Side-chain choices for a minibinder against pantothenate synthetase

This site on bacterial pantothenate synthetase poses a mixed chemical problem. Its helices and strands present nonpolar side chains alongside charged residues, a glutamine and backbone groups. A binder has to cover the nonpolar surface while leaving the polar groups either a partner or access to water.

Target sequence: MRFLLKVTIPTEAGNAGIKSGKLMKTIQSALEQLKPEAAYFTEVDGKRTGFIVTDLKNPSQIPAVAEPFFLGLDATVEFHPAMTPEDLMKAGPGIEQAVKTYGSM

Starting binder, 86 residues: SNFSPDDSAFLMALAAAIVFLAMLPEATPEVTEFVREFARKARRYARSGDPRRRLAGRLGAAMVQQIADFEGLFSDEDRAEIERLL

Predicted complex (target, then binder):
Amino acid sequence: MRFLLKVTIPTEAGNAGIKSGKLMKTIQSALEQLKPEAAYFTEVDGKRTGFIVTDLKNPSQIPAVAEPFFLGLDATVEFHPAMTPEDLMKAGPGIEQAVKTYGSM
Amino acid sequence: SNFSPDDSAFLMALAAAIVFLAMLPEATPEVTEFVREFARKARRYARSGDPRRRLAGRLGAAMVQQIADFEGLFSDEDRAEIERLL
Repeated sequence: MRFLLKVTIPTEAGNAGIKSGKLMKTIQSALEQLKPEAAYFTEVDGKRTGFIVTDLKNPSQIPAVAEPFFLGLDATVEFHPAMTPEDLMKAGPGIEQAVKTYGSM
Repeated sequence: SNFSPDDSAFLMALAAAIVFLAMLPEATPEVTEFVREFARKARRYARSGDPRRRLAGRLGAAMVQQIADFEGLFSDEDRAEIERLL
């Protein structure tokens, strides 16, 4: 299943981590292990933020993905199921049924 | 992109470094060594027999040069050493 991960690094941990080299080493190691479909690095609300698109086949993969960021950077990691336009098209029948059942309430 | 997963991860790590090191006023010895390691890897990639890895190496070298050029981040001596490794 495709996920969009939002990794938010707290300001203090991020500042310490960048100076020590731990921030960049943790990111490098995580990307080497995960080999994601895409990864974007930016700032959101003044905090260093990564957006990572990756396939997770089993819920047991969640700790291995999240813990490097938790333990290494004191980061928060949000896991969002993500749809392509093709995935959304395949959801059409389910959406139509939901509109029929709940849309006139 | 036509890069292998390993070559893509290498370039993604450099992209993170560009974004996150741009705000750092001065490199520590640890940051300097991190950038040196990437310079060496970029050079090794650029000498690969695989044309796609050579391209990843050339792109990586340009990204390391961009980091080396950040105002105030490296001493002239450290910047020159990073550039020599490319």

All structures and changes in binding described here are computed predictions, not measurements. Each design is compared with the parent, meaning the best design so far. Target residues are always identified as such; all other residues, and all substitutions, belong to the binder.

Design 1. How is the thermodynamic favourability of binding affected by L24H? Prediction: It goes down. In the parent, loop residue L24 rests against target I18. The variant cannot be placed reliably on the target, but a polar imidazole is plausibly a poorer partner for isoleucine than leucine is. L24 stays.

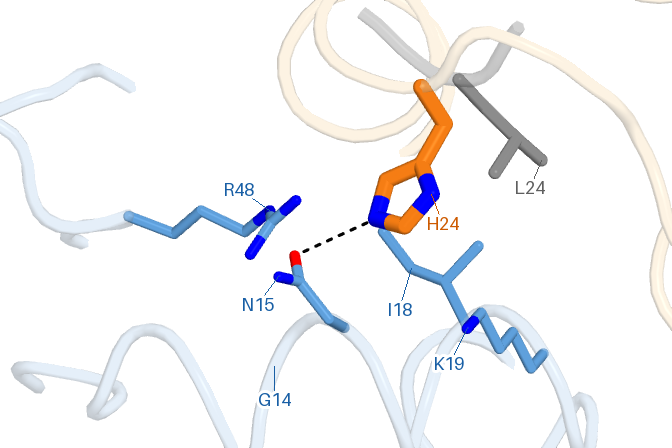
L24H near target I18, K19 and R48, with the old side chain gray, the new one orange and target residues blue. These views use one predicted model apiece and draw its polar contacts as dashes; the text goes by what most predictions agree on, which may be fewer bonds.

Design 2. Is the variant with M12E and V19I the better binder here? Prediction: No, it is worse. On the parent's first helix, M12 lies against target P36, A38 and A39, and V19 meets target F41. The variant's binding geometry is uncertain. A charge on that nonpolar patch may be costly, but its effect cannot be separated from the added bulk at 19. Neither substitution is kept.

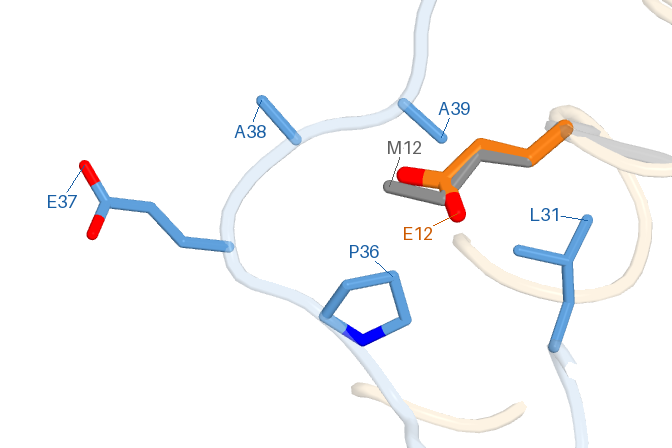
M12E, overlaid on the parent's pose, near target P36, A38 and A39.

Design 3. Does T28W weaken the interaction between binder and target? Prediction: Yes, it weakens the interaction. Loop residue T28 touches target K19 and hydrogen-bonds to its backbone. No dependable pose emerges for the variant, though a bulky indole seems unlikely to reproduce the small hydroxyl's bond. T28 stays.

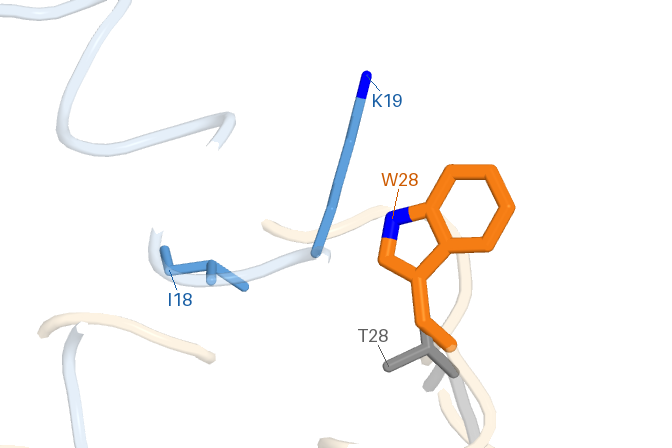
T28W beside target I18 and K19.

Design 4. Do M12Q and F38Q make the association less stable? Prediction: No, it becomes far more stable. Q12 keeps only target A39 from methionine's contacts. On the second helix, Q38 hydrogen-bonds to target Q28, where phenylalanine simply rested against it. Pairing amides is chemically sensible, but either substitution could account for the gain. This design becomes the parent.

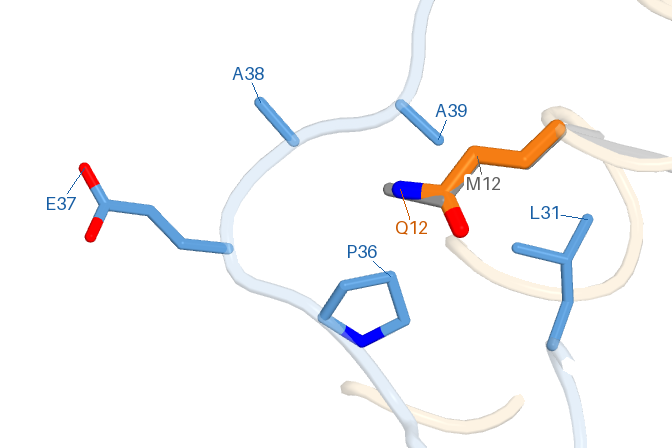
M12Q beside target L31, P36, A38 and A39.

Design 5. How do F20A and V31D affect the favourability of binding? Prediction: It falls sharply. F20, on the first helix, nestles among target L23, M24, I27, F41 and R48, while V31, on the second, grazes target I18 and K19. The variant has no trustworthy pose. Removing the ring and adding a charge near nonpolar surface could both hurt. The parent stands.

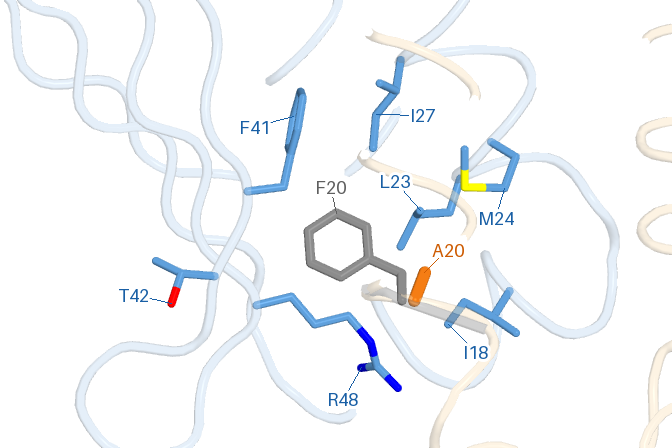
F20A, overlaid on the parent's pose, among target L23, M24, I27, F41 and R48.

Design 6. Is the variant with A17V and E30H the better binder? Prediction: No, it is far worse. Position 17 on the first helix still touches target M24, and position 30 on the second still touches target S20. Target M24 gains V31 as a neighbour and loses F20. These modest shifts do not explain so large a drop or single out either substitution. Both are dropped.

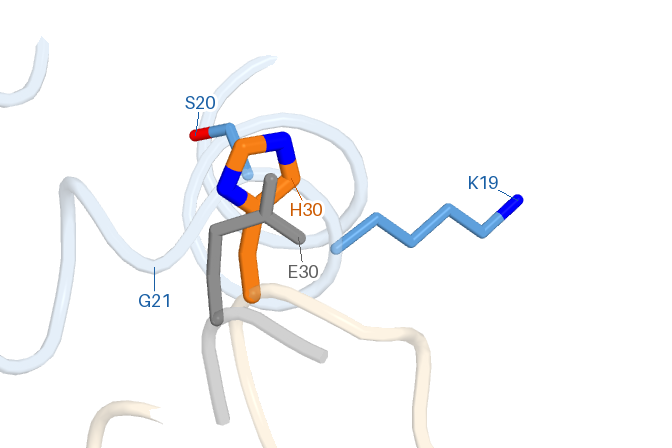
E30H beside target K19, S20 and G21.

Design 7. Does V19M weaken the interaction? Prediction: Yes, greatly. Methionine meets target T42 instead of target F41. A17 and F20 lose target M24, and F34 loses target Q28, while F20 picks up target I18 and L21 picks up target M24. The longer side chain appears to shift how both helices sit. V19 stays.

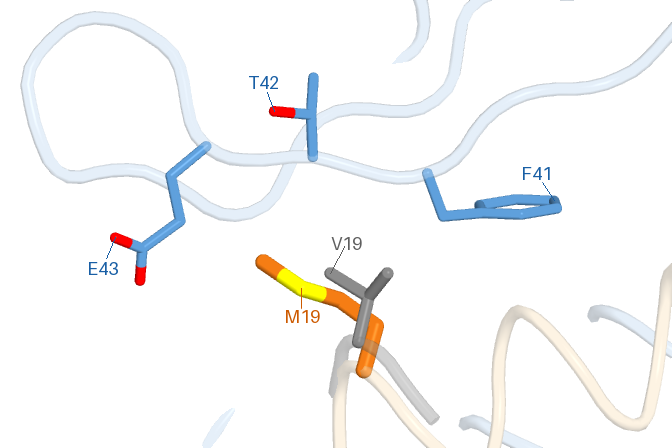
V19M beside target F41, T42 and E43.

Design 8. Does K41Q make the association less stable? Prediction: No, stability is about the same. K41, on the second helix, forms a salt bridge with target E32, whereas glutamine finds no lasting partner. The bridge probably earns little more than it costs to draw its charges away from water. The parent keeps K41.

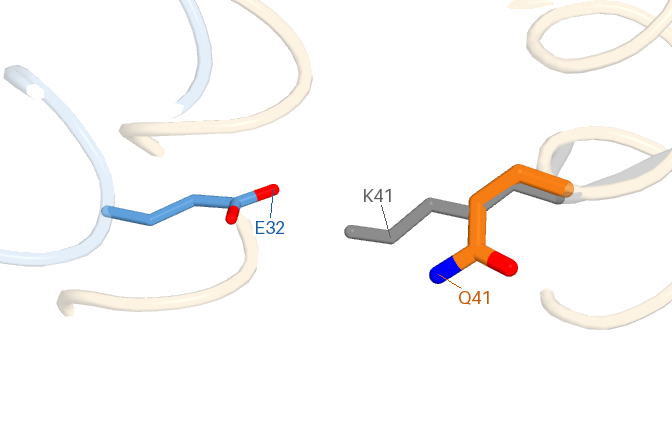
K41Q near target E32.

Design 9. How is the favourability of binding affected by S8R? Prediction: It rises sharply. S8, on the first helix, has no steady contact with the target, but arginine hydrogen-bonds to the backbone of target P36. Its length presumably brings a donor to a carbonyl that serine cannot reach. S8R joins the parent.

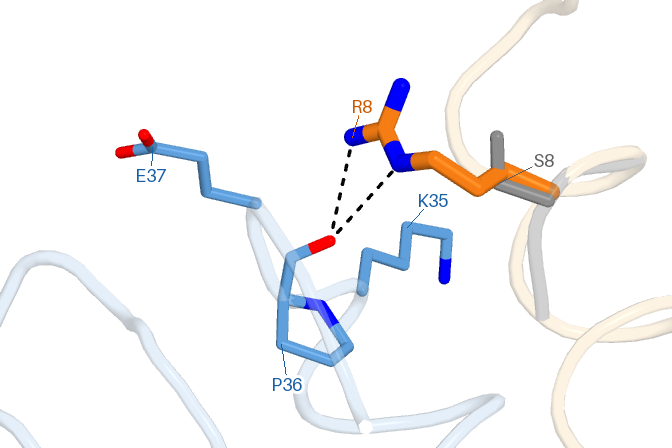
S8R beside target K35, P36 and E37.

Design 10. Is the variant with A13G and F20W the better binder? Prediction: No, it is worse. On the first helix, A13 leans on target Q28, whereas glycine only brushes target M24 and L31. W20 keeps most of phenylalanine's neighbours, loses target M24, adds target I9 and T49, and hydrogen-bonds to the backbone of target T42. Glycine may loosen the helix, or the larger ring may fit with strain. Neither is kept.

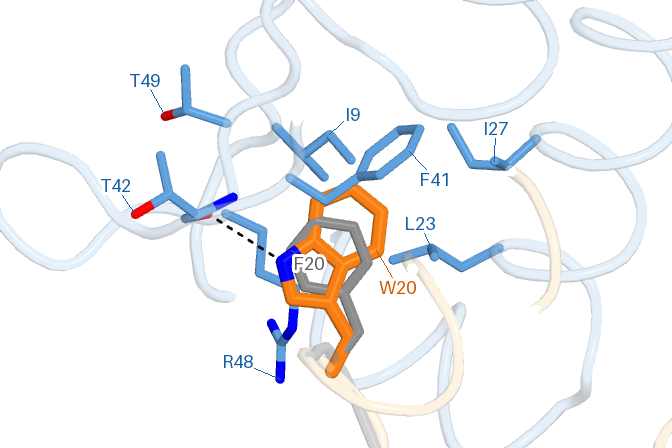
F20W among target I9, L23, I27, F41, T42, R48 and T49.

Design 11. Do Q12M and A13S weaken the interaction? Prediction: Yes, they weaken it. Methionine regains target P36 and A38, and serine keeps alanine's contact with target Q28, but R8 loses its bond to target P36. Methionine may compete with arginine for space, although serine's lower helix propensity could also matter. The parent is unchanged.

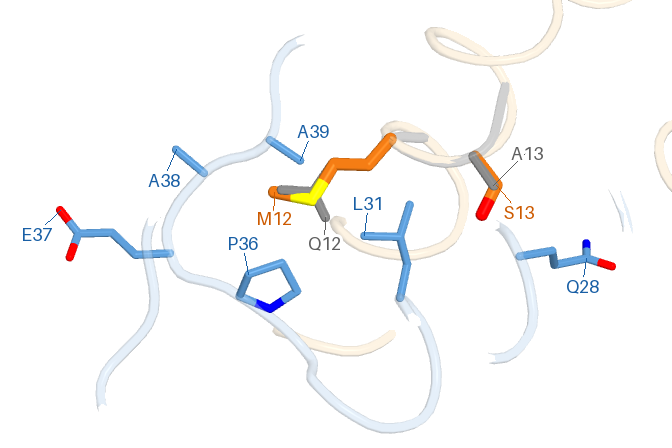
Q12M and A13S near target Q28, P36, A38 and A39.

Design 12. Does F34I make the association less stable? Prediction: Yes, much less stable. F34, on the second helix, covers target M24 and Q28. Isoleucine instead meets target G21, M24 and K25; Q38 loses its bond to target Q28, and A16 gains target I27. The flat ring seems to span this target helix in a way the branched chain cannot. F34 stays.

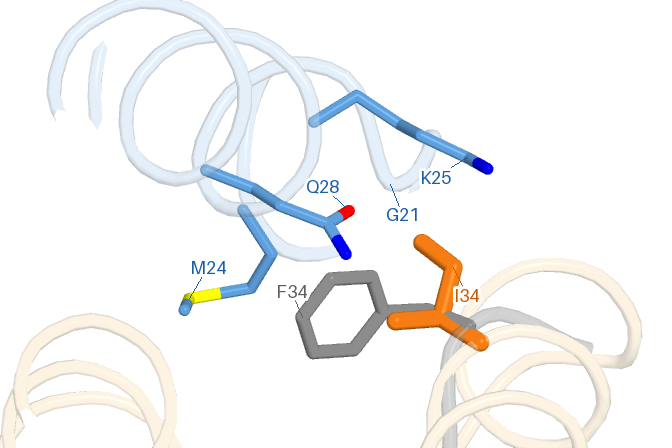
F34I beside target G21, M24, K25 and Q28.

Design 13. What does V31Y do to the favourability of binding? Prediction: It drops steeply. V31 only skims target I18 and K19, and the tyrosine variant cannot be positioned with confidence. A light contact need not mean spare room, and the large ring may crowd the interface or the binder's own fold. V31 stays.

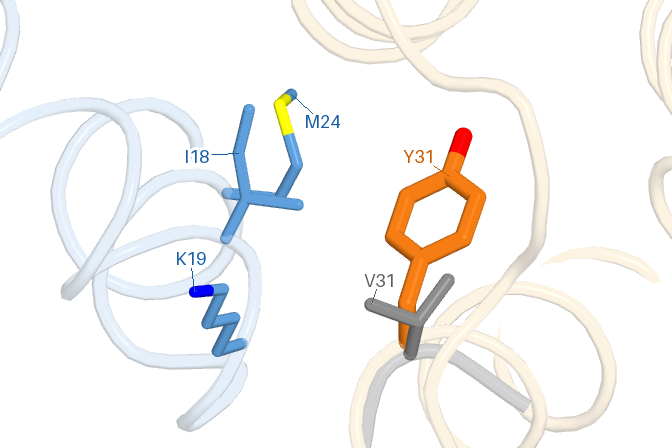
V31Y near target I18, K19 and M24.

Design 14. Is the L21V variant the better binder? Prediction: No, it is worse. L21, on the first helix, lightly touches target I18 and M24, while valine settles against target M24. That contact does not explain the loss, though valine's weaker preference for helices might. L21 stays.

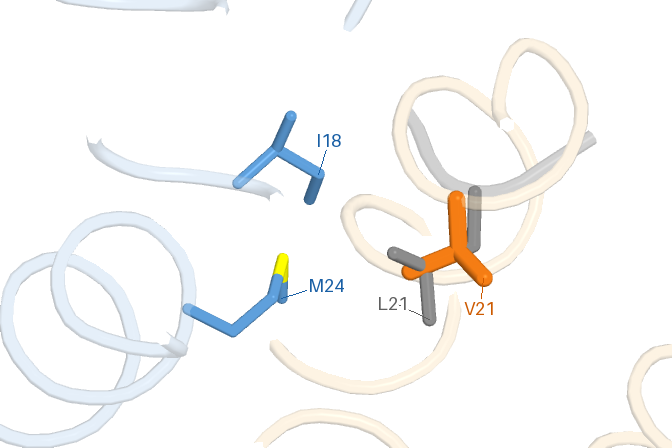
L21V beside target I18 and M24.

Design 15. Does E30S weaken the interaction? Prediction: Yes, it does. E30 lies against target S20, and serine hydrogen-bonds to that residue's backbone. The new bond may not make up for glutamate's helix preference or its charge near target lysines. E30 stays.

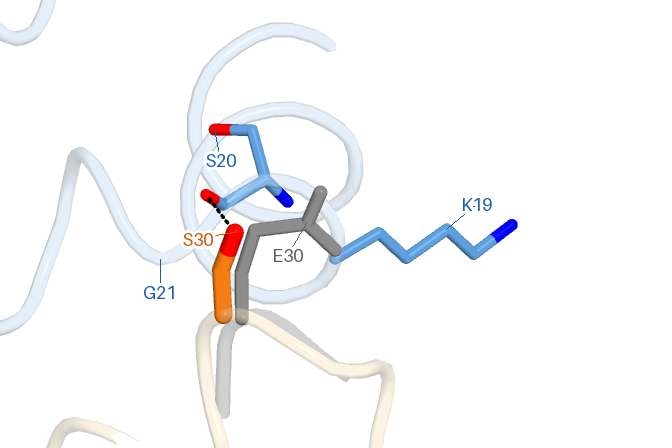
E30S beside target K19, S20 and G21.

Design 16. Does A13T make the association less stable? Prediction: No, it becomes more stable. Threonine rests on target Q28 as alanine does, while Q38 loses its hydrogen bond to that residue. The slightly larger side chain may fill the space better, but the contacts alone do not account for the gain. A13T joins the parent.

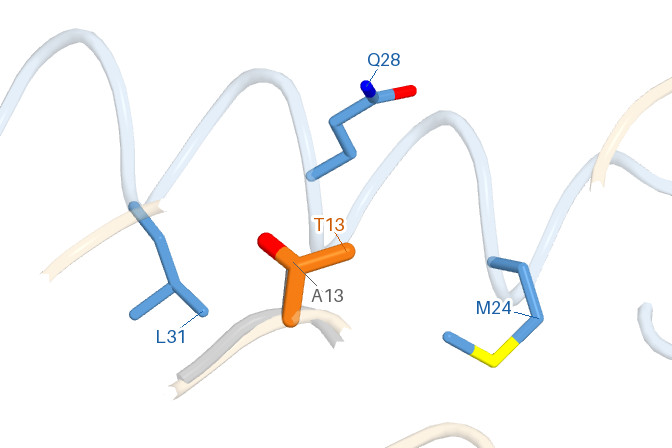
A13T near target M24, Q28 and L31.

Design 17. How is the favourability of binding affected by D6N? Prediction: It is essentially unaffected. Early in the first helix, D6 forms a salt bridge with target K35, and asparagine replaces it with a hydrogen bond. A neutral acceptor apparently serves this lysine about as well. The parent keeps D6.

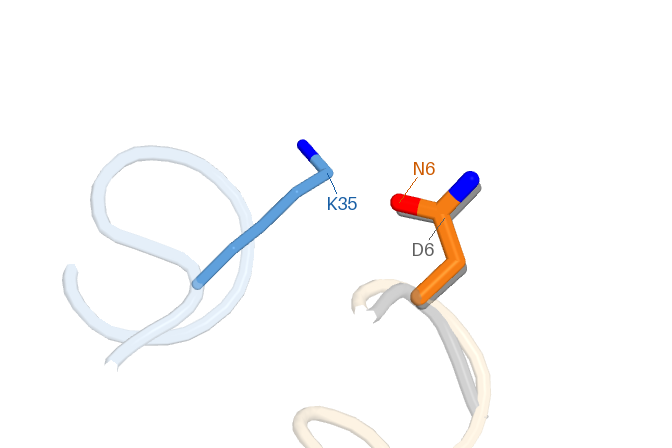
D6N beside target K35.

Design 18. Is the variant with V19L and L21Y the better binder? Prediction: No, it is worse. L19 keeps target F41 and adds target T42, Y21 presses on target I18 and M24 where leucine only grazes them, and A16 gains target M24. Either larger side chain might disturb the fit despite the added contact. Neither is kept.

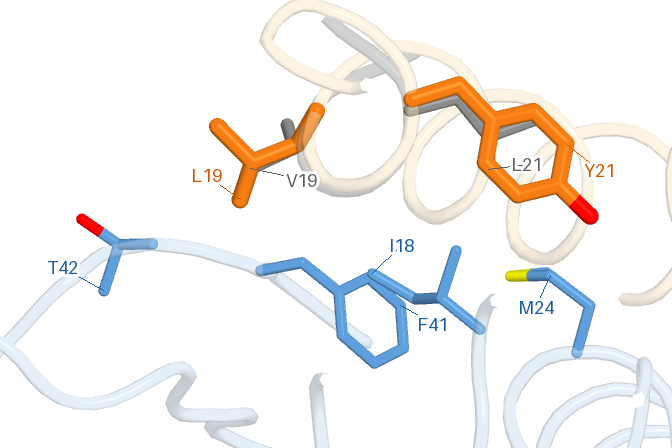
V19L and L21Y near target I18, M24, F41 and T42.

Design 19. Do R8V and A16M weaken the interaction? Prediction: Yes, they weaken it. Valine gives up arginine's bond to target P36. On the same helix, M16 keeps target F41 and extends to target M24 and I27. L21 and V31 replace A17 against target M24, A9 gains target E32, and F34 loses target Q28. Losing arginine probably contributes, given design 9, but the repacking may too. The parent stands.

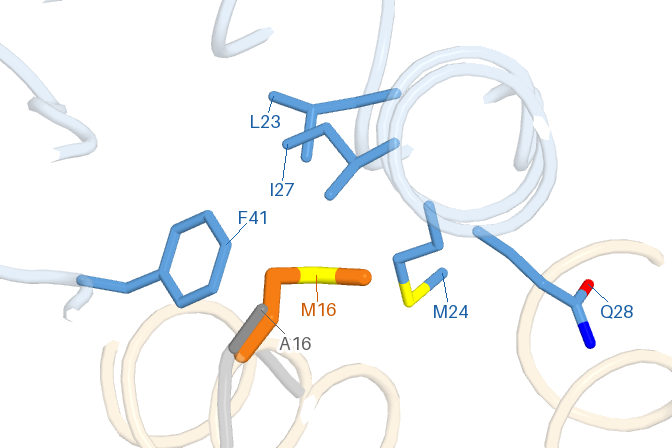
A16M among target L23, M24, I27, Q28 and F41.

The best overall is design 16, which carries S8R, M12Q, A13T and F38Q. It is predicted to bind far better than the starting binder, and its interface is modelled with confidence.

Final sequence: SNFSPDDRAFLQTLAAAIVFLAMLPEATPEVTEFVREQARKARRYARSGDPRRRLAGRLGAAMVQQIADFEGLFSDEDRAEIERLL

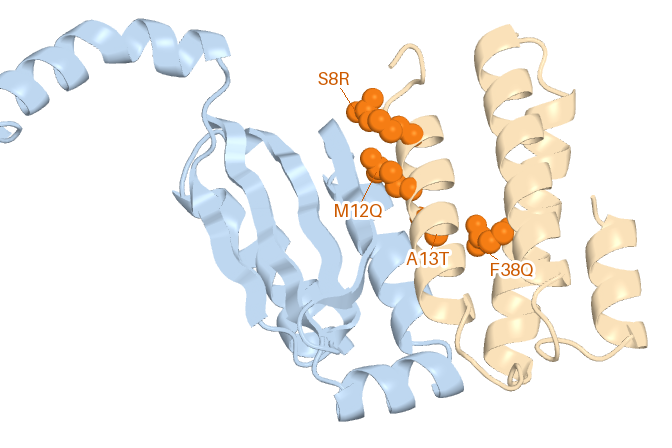
The final complex, with the target pale blue, the binder pale orange and side chains that differ from the start as orange spheres.

What does this target want from a binder? The predictions favour a closely fitted nonpolar centre: F20 among target L23, I27, F41 and R48, compact A16 and V19 against target F41, an aromatic F34 across target M24 and Q28, and L24 on target I18. Single substitutions support the choices at 19, 24 and 34, while the evidence at 16 and 20 comes only from paired changes.

Around that centre, they favour polar side chains of suitable reach: a long donor at 8 for the backbone of target P36, threonine at 28 for the backbone of target K19, threonine at 13 against target Q28, and glutamate at 30. Glutamines at 12 and 38 are favoured together, although the Q38 hydrogen bond is absent from the final model. The charge at either 6 or 41 can give way to an amide with little predicted effect.

The predictions argue against large rings at 28 and 31, methionine at 19, histidine at 24, and β-branched replacements at 21 and 34. They also caution against adding contact for its own sake, since several designs that make new contacts are predicted to bind less well.